Mutating a minibinder against Zavarzinia cellulose synthase

The surface that this binder covered on cellulose synthase from Zavarzinia was a patchwork of helix, strand and loop, with hydrophobic side chains, glycine-rich turns and several charged groups. The target sequence, which may represent just one domain of the protein, was: MILPGRAAAPAAEGPEARYRDALFTEGALDPFFAALADEVLVLAGTEDAVAFMRQVGRRLASVMPLGPCDTLEALETAANQALRGRRWGWVRLAEVEAGIRISHGALPVVVTIRTQSALAALLEGLYSTWMHRAGGADHLQARHIAPGEAGTIDLLYGR

The binder was a three-helix miniprotein of 72 residues, and it began as: RSPLSLKYLLEKEALIGLLAEDDEFERFLRRRFDDFDDEVDRQGQGDVSDEEFEDFREDLLEDIDDFRRRRQ

Backbone model:
């Protein structure tokens, strides 16, 4: 049995290792995502920025495909598995009187008044695509309904 | 009671989204689906067969015609 090399110095003890550790735990990309969203809003205006972000969400669904799911619970489990692998938060799916409520929490960026519509649009694209691929009809979409409780973004899939 | 299949749930939302013209009509449709869900549950079924759903669809379309006549 040959143990692969330990030629490199342990990264966990140096200033570079501490910097990389902080990067993963402190949300180092948060300012970048906020600046990107703001600049898209400034250059394109709100309506076009929302449409653009919805397309980004559709593309995210394509790179995070879910397997076949027979129940809403299985769909929620699959979605959470995909999200957890990317540190994109968590989701709850619930059948409610008006359709299917989608509650997404712990986004890796701070949700502000300025960025909320862009992040909600991204989630609309993501979940509309996931629901369509799970068998949902073309005339249905996930739409943002309100800020959720405890900092979630809530969508409704249905009419 | 176990949850109904995702296929059925998505077909329900698709029909309601296609047919509901307003909030009152949507409430009517959702009550009819709730009654159907309860009947399936009372019979101890874990899922809705294609034949049961087709029979329900035919009955639903008749009830929709009746609902429209009563309102108009």
């Amino acid at each position: 049995m040959i143990l692969p090399g330990r030629a490199a110095a342990p990264a966990a003890e140096g200033p570079e290792a501490r910097y990389r550790d902080a990067l993963f735990t402190e949300g180092a990309l948060d300012p970048f995502f906020a600046a990107l969203a703001d600049e898209v809003l400034v250059l394109a205006g709100t309506e076009d920025a929302v449409a653009f972000m919805r397309q980004v969400g559709r593309r995210l669904a394509s790179v995070m495909p879910l397997g076949p799911c027979d129940t809403l619970e299985a769909l929620e489990t699959a979605a959470n598995q995909a999200l957890r692998g990317r540190r994109w938060g968590w989701v709850r799916l619930a059948e409610v009187e008006a359709g299917i409520r989608i509650s997404h929490g712990a986004l890796p960026v701070v949700v502000t008044i300025r960025t909320q519509s862009a992040l909600a649009a991204l989630l609309e694209g993501l979940y509309s695509t996931w629901m369509h691929r799970a068998g949902g009809a073309d005339h249905l979409q996930a739409r943002h309904i309100a800020p959720g409780e405890a900092g979630t973004i809530d969508l409704l899939y249905g009419r | 009671r176990s949850p109904l299949s995702l296929k059925y749930l998505l077909e329900k939302e698709a029909l309601i989204g296609l047919l509901a013209e307003d909030d009152e009509f949507e409430r009517f449709l959702r009550r009819r689906f709730d009654d159907f869900d309860d009947e399936v549950d009372r019979q101890g079924q874990g899922d809705v067969s294609d034949e049961e759903f087709e029979d329900f669809r035919e009955d639903l379309l008749e009830d929709i015609d009746d609902f429209r006549r009563r309102r108009q």

Every structure here was modelled, and every effect on binding came from a calculation rather than an experiment. Each candidate was made from the best design so far, the parent, and compared with it.

The first candidate combined L6W and K12D in the binder's first helix. L6 lay against target C69, T71, L72 and L75, with its backbone hydrogen-bonded to that of D70, while K12 formed a salt bridge with target E95. With these mutations, the binder was predicted to grip the target far worse. The model could no longer place it with confidence. Tryptophan may have been too large for the leucine's niche, and aspartate would have faced E95 with a like charge, but either could have been responsible.

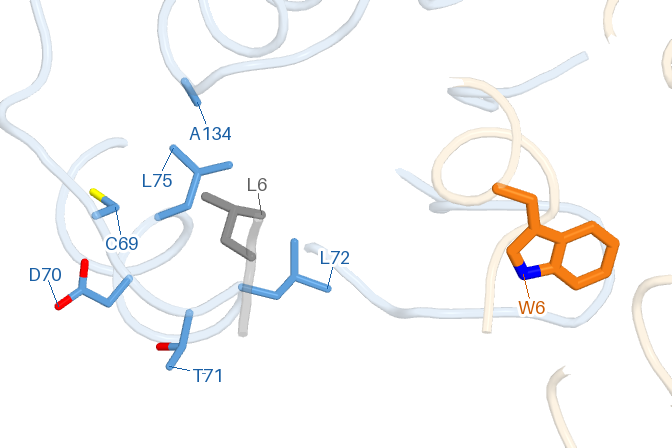
L6W laid onto the parent's pose near target C69, D70, T71, L72 and L75, with the old side chain gray, the new one orange and target residues blue. The close-ups each come from a single predicted structure, whose polar contacts are dashed; the text counts only contacts that most of the models share.

F25D changed a phenylalanine in the second helix that had no lasting contact with the target. Introduced into the binder, it gave a lower predicted affinity. The aspartate did not engage the target either, so the cost was probably indirect. A charge may have been unwelcome at a position that helped the binder's own helices pack.

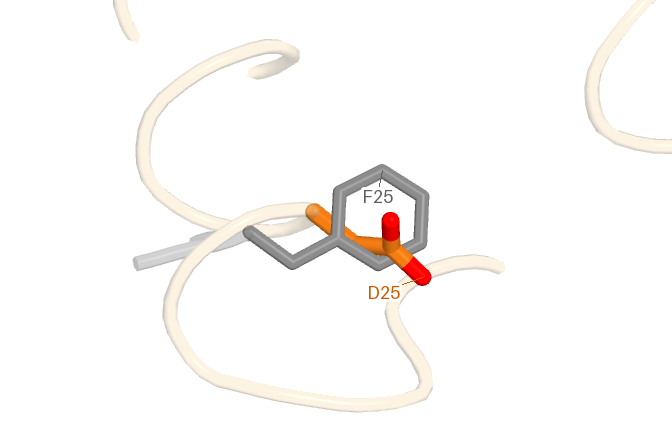
F25D, with no target residue near enough to be drawn.

L19I altered a leucine at the end of the first helix, also clear of the target. Against the parent, computed binding was a tie. The isoleucine stayed off the interface, and although neighbouring L18 came to rest on target H139, that brought no evident advantage. The starting design remained the parent.

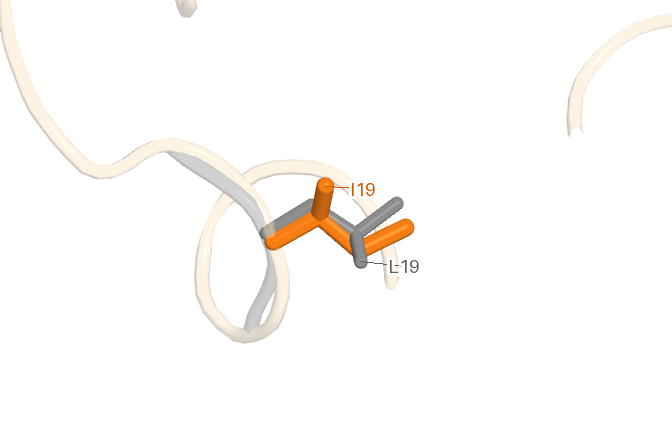
L19I, with no target residue within drawing distance.

R30I replaced a second-helix arginine that lay across target E97 and A98 and hydrogen-bonded to their backbone. The prediction marked it as affinity-reducing. Isoleucine only grazed target E97 and R159, and the salt bridge from binder D23 to R159 disappeared too. Exposed loop backbone offers carbonyls to a long hydrogen-bond donor, and a short hydrocarbon presumably had no way of using them.

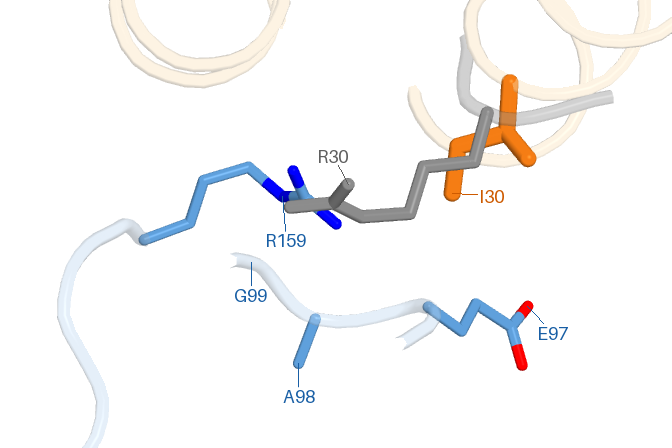
R30I beside target E97, A98, G99 and R159.

The next candidate paired A14V with R30I. In the parent, A14 made a backbone hydrogen bond to target H139, and R30 held the E97–A98 loop. This binder was expected to hold the target far more weakly, and no reliable pose emerged. Since R30I alone had done less damage, the valine seemed to add a penalty of its own, perhaps because a branched side chain crowded a spot where the helix came close to the target.

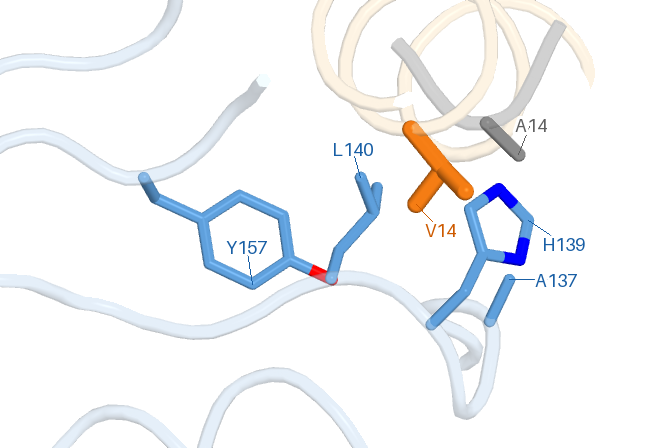
A14V superimposed on the parent's pose, near target A137, H139, L140 and Y157.

L18R and F36L were tried together. L18, in the first helix, only brushed target H139, and F36, in the second, had no persistent target contact. The pair improved the predicted affinity. R18 now packed against H139, L36 remained off the interface, and binder P3 picked up target T71. Arginine's longer reach could have helped, but so could a repacking around position 36, and the two were never separated. This candidate became the parent.

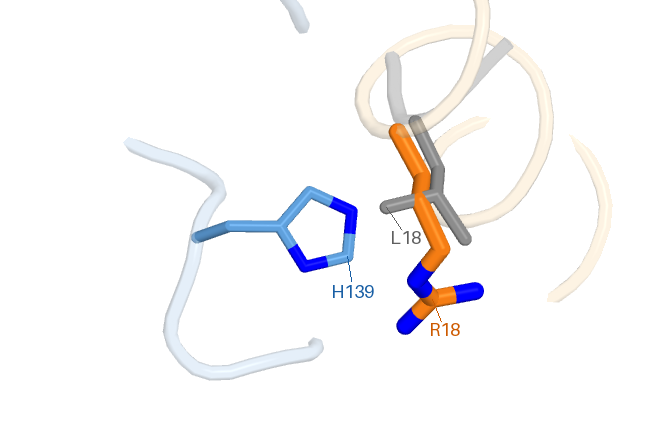
L18R next to target H139.

I16Y and E26D both concerned target R159, which binder I16 touched lightly and binder E26 engaged through packing and a salt bridge. In modelled binding, the parent had a large advantage. The candidate found no dependable position on the target. Aspartate kept the charge but was a methylene shorter and may have fallen short of R159, while tyrosine may have crowded the same arginine.

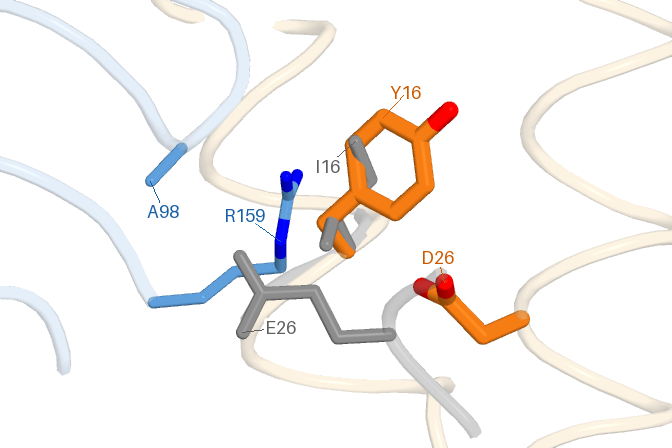
E26D and I16Y with target A98 and R159.

L9R, I16H, G17Q and R30L came as a set. L9 rested on target L72 and E95, I16 skimmed R159, G17 lay just within reach of H139, L140 and R159, and R30 bonded to the E97–A98 backbone. The set was computed to be strongly affinity-reducing, and the binder's placement became uncertain. Leucine, like isoleucine before it, could not have supplied the side-chain hydrogen bonds of R30, but with so much changed the blame could not be apportioned.

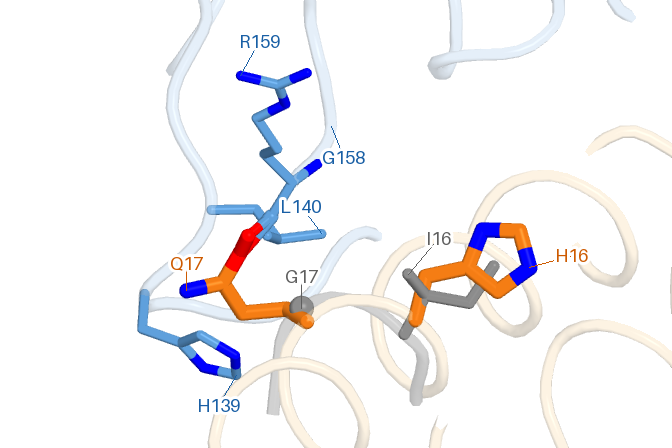
G17Q and I16H near target H139, L140, G158 and R159.

L19I then returned, now in the parent carrying R18 and L36, where L19 still stood apart from the target. This time the binder was predicted to grip less well. Isoleucine again made no steady contact, so the interface offered no explanation. A mutation that had looked neutral in one background did not stay so in the next.

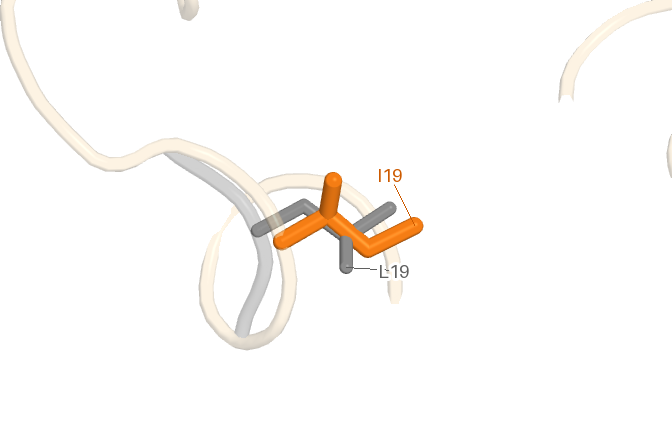
L19I in the newer parent, with no target residue close enough to appear.

E62R reversed a charge in the third helix, at a residue that did not engage the target. Predicted affinity was essentially conserved. The arginine found no partner on the target, and binder A20 lost its packing on target R159 without apparent cost. The mutation was not carried forward.

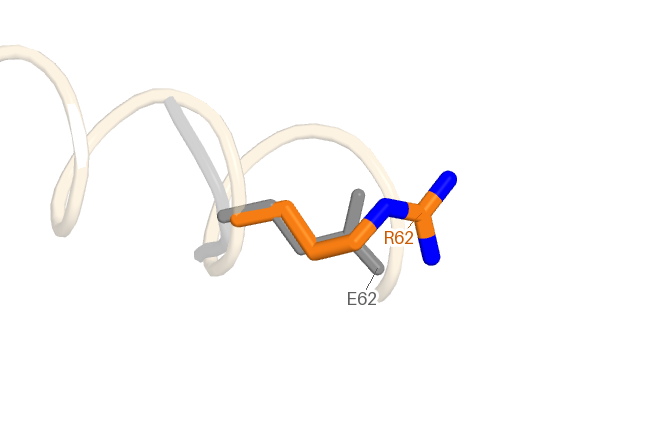
E62R, with no target residue in range.

E13N and G17S sat a turn apart on the first helix, where E13 packed against target G99 and G17 made glancing contact with H139, L140 and R159. The computed comparison favored the parent by a wide margin. S17 gained a hydrogen bond to H139 and packing on L140, but N13 made only faint contact with G99, I100 and L140, and binder A20 came away from R159. A side chain in place of glycine may have nudged the helix outward, or asparagine may have been too short. Either way, a new hydrogen bond was not enough.

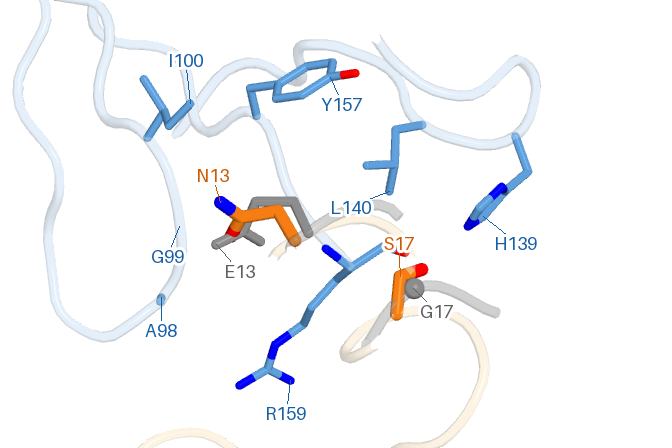
E13N and G17S among target G99, I100, H139, L140 and R159.

Another candidate carried L10F, E13Y, S49D and D66E. L10 nestled against target A134, G135, G136 and Y157, and E13 against G99, whereas S49 in a loop and D66 in the third helix were off the interface. The combination was predicted to reduce affinity sharply. F10 kept the leucine's partners and added M131, and Y13 hydrogen-bonded to E95 while packing on G99, I100 and G158. Elsewhere, however, binder P3 lost target T71, L9 lost E95 and A20 lost R159. The aromatic rings plausibly made local contacts at the expense of the helix's overall seating, though no mutation was tested alone.

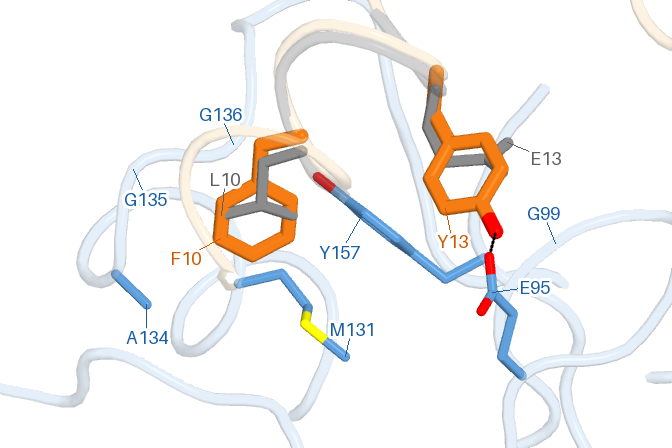
L10F and E13Y with target E95, G99, M131, A134, G135, G136 and Y157.

A20L enlarged an alanine in the loop after the first helix, where it lay against target R159. With this single mutation, the binder was expected to grip far worse. The model settled on no convincing complex. There was probably little spare room beside R159, which binder D23 and E26 also approached, so leucine could have disrupted the whole arrangement.

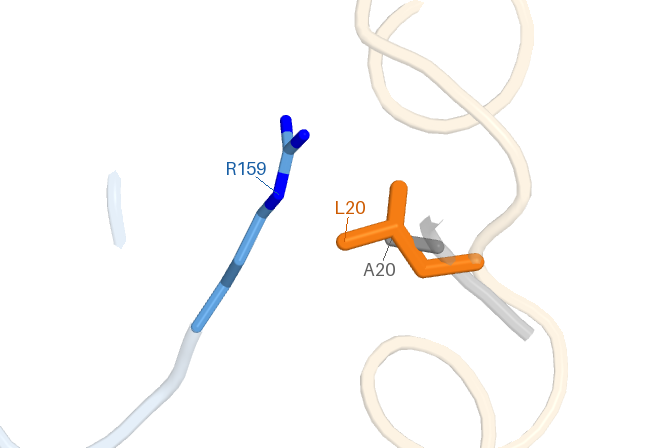
A20L beside target R159.

L4I changed a residue in the binder's N-terminal loop that only loosely touched target D70, T71, L72 and E95. It compromised the predicted affinity. Yet I4 packed on L72 and formed a backbone-to-backbone hydrogen bond with it, so the contacts did not account for the decline.

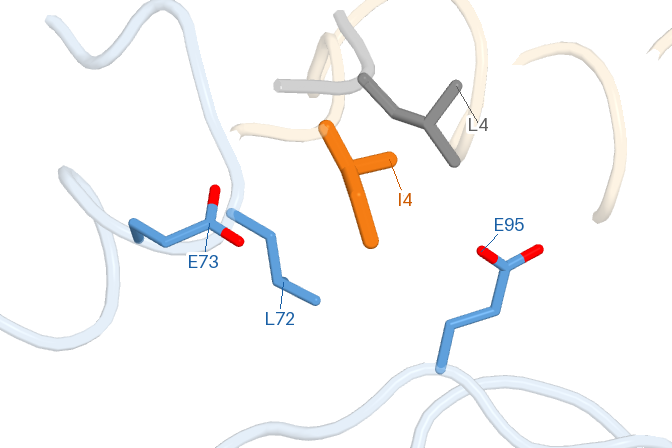
L4I near target L72, E73 and E95.

L4R put a charged side chain in place of the same loosely held leucine. In computed binding, the advantage went to the candidate. R4 had no stable target contact, and binder P3 and R30 lost their packing on target T71 and E97, respectively. Longer-range attraction to this acidic part of the target was one possible reason. Together with L4I, the result suggested that hydrophobic packing was not what position 4 needed. L4R joined the parent.

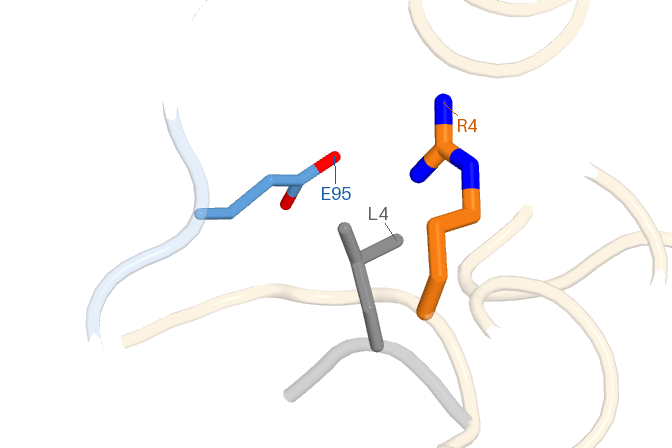
L4R with target E95.

L6Y and L9R were combined next. L6 sat against the target stretch from C69 to L72 and against L75, and L9 leaned on L72 and E95. The prediction classed the pair as severely affinity-reducing, with no trustworthy pose. Tyrosine may have overfilled the niche, as suspected for tryptophan, and arginine would have put a charge against L72. Neither an aromatic at 6 nor R9 was ever tried alone.

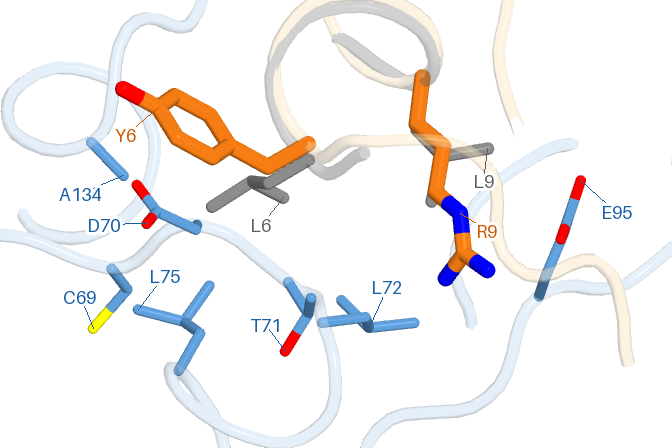
L6Y and L9R overlaid on the parent's pose, by target C69, D70, T71, L72, L75 and E95.

L10A trimmed the leucine that lay on target A134, G135, G136 and Y157. The shortened binder side chain was predicted to weaken the grip greatly, and the binder could not be confidently positioned. Alanine probably left this hydrophobic patch unfilled. The earlier phenylalanine had also belonged to a much poorer candidate, albeit with other mutations, so leucine looked like the appropriate size.

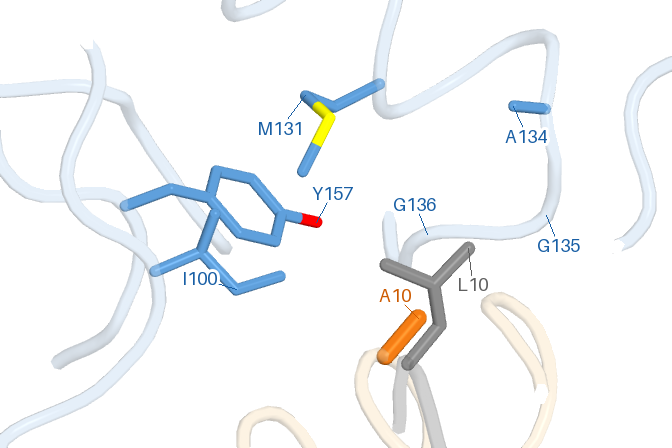
L10A facing target I100, M131, A134, G135, G136 and Y157.

F25V and L29A in the second helix were combined with D59R and L61E in the third. None of the original residues had a steady hold on the target. Together, the mutations improved the predicted affinity. The replacements also stayed off the interface, but binder A20 gained a backbone hydrogen bond to target R159. Repacking within the binder may have set that loop more favorably, and valine, unlike the earlier aspartate, kept position 25 hydrophobic. No single mutation could be credited, and all were kept.

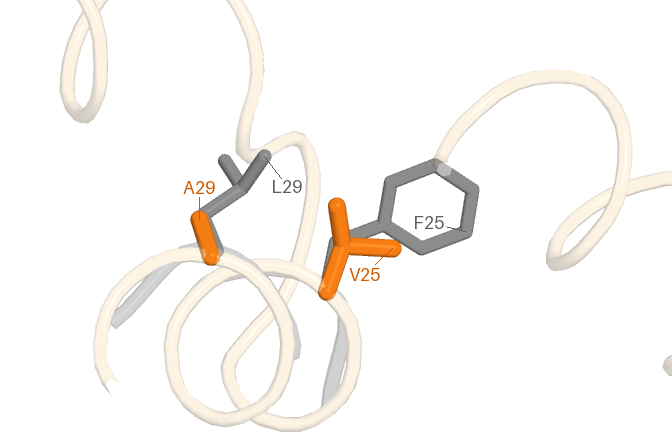
F25V and L29A, with no target residue near enough to be shown.

That candidate was the best of the run, carrying L4R, L18R, F25V, L29A, F36L, D59R and L61E. It had a confidently modelled interface and was predicted to bind far better than the starting design. Its sequence was: RSPRSLKYLLEKEALIGRLAEDDEVERFARRRFDDLDDEVDRQGQGDVSDEEFEDFRERLEEDIDDFRRRRQ

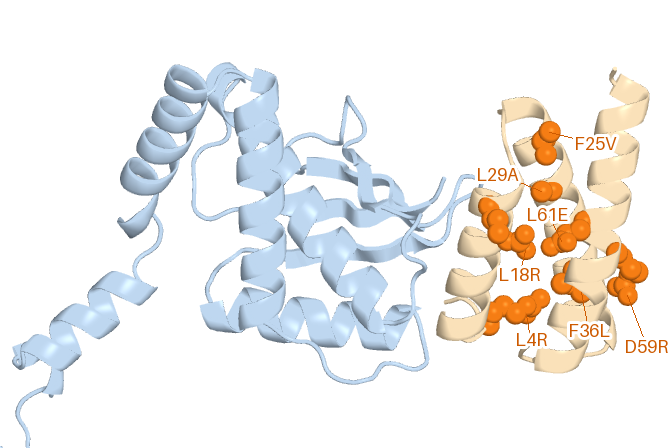
The final complex, with the target pale blue, the binder pale orange and side chains that differ from the start as orange spheres.

For this target, the predictions favored a first helix with medium-sized aliphatic anchors: L6 against target C69, T71, L72 and L75, with a backbone bond to D70, L9 on L72 and E95, and L10 on A134, G135, G136 and Y157. They favored small residues at close approaches, with binder A14 by target H139, A20 by R159 and, less certainly, G17. Polar contacts completed the interface. Binder D23 and E26 paired with target R159, which also bonded to the backbone of A20 and D22, and the long donor R30 reached the E97–A98 backbone. Binder K12 and S2 engaged target E95, and R1 paired with E73, although binder D37 remained a like charge near E95.

The predictions argued against shrinking L10, enlarging A20, making R30 aliphatic or placing aspartate at 25, and, from combined mutations only, against aromatic bulk at 6, 10 or 13. They rewarded leaving the anchors intact while varying the rim and the binder's own framework, and extra contacts alone were a poor guide to predicted affinity.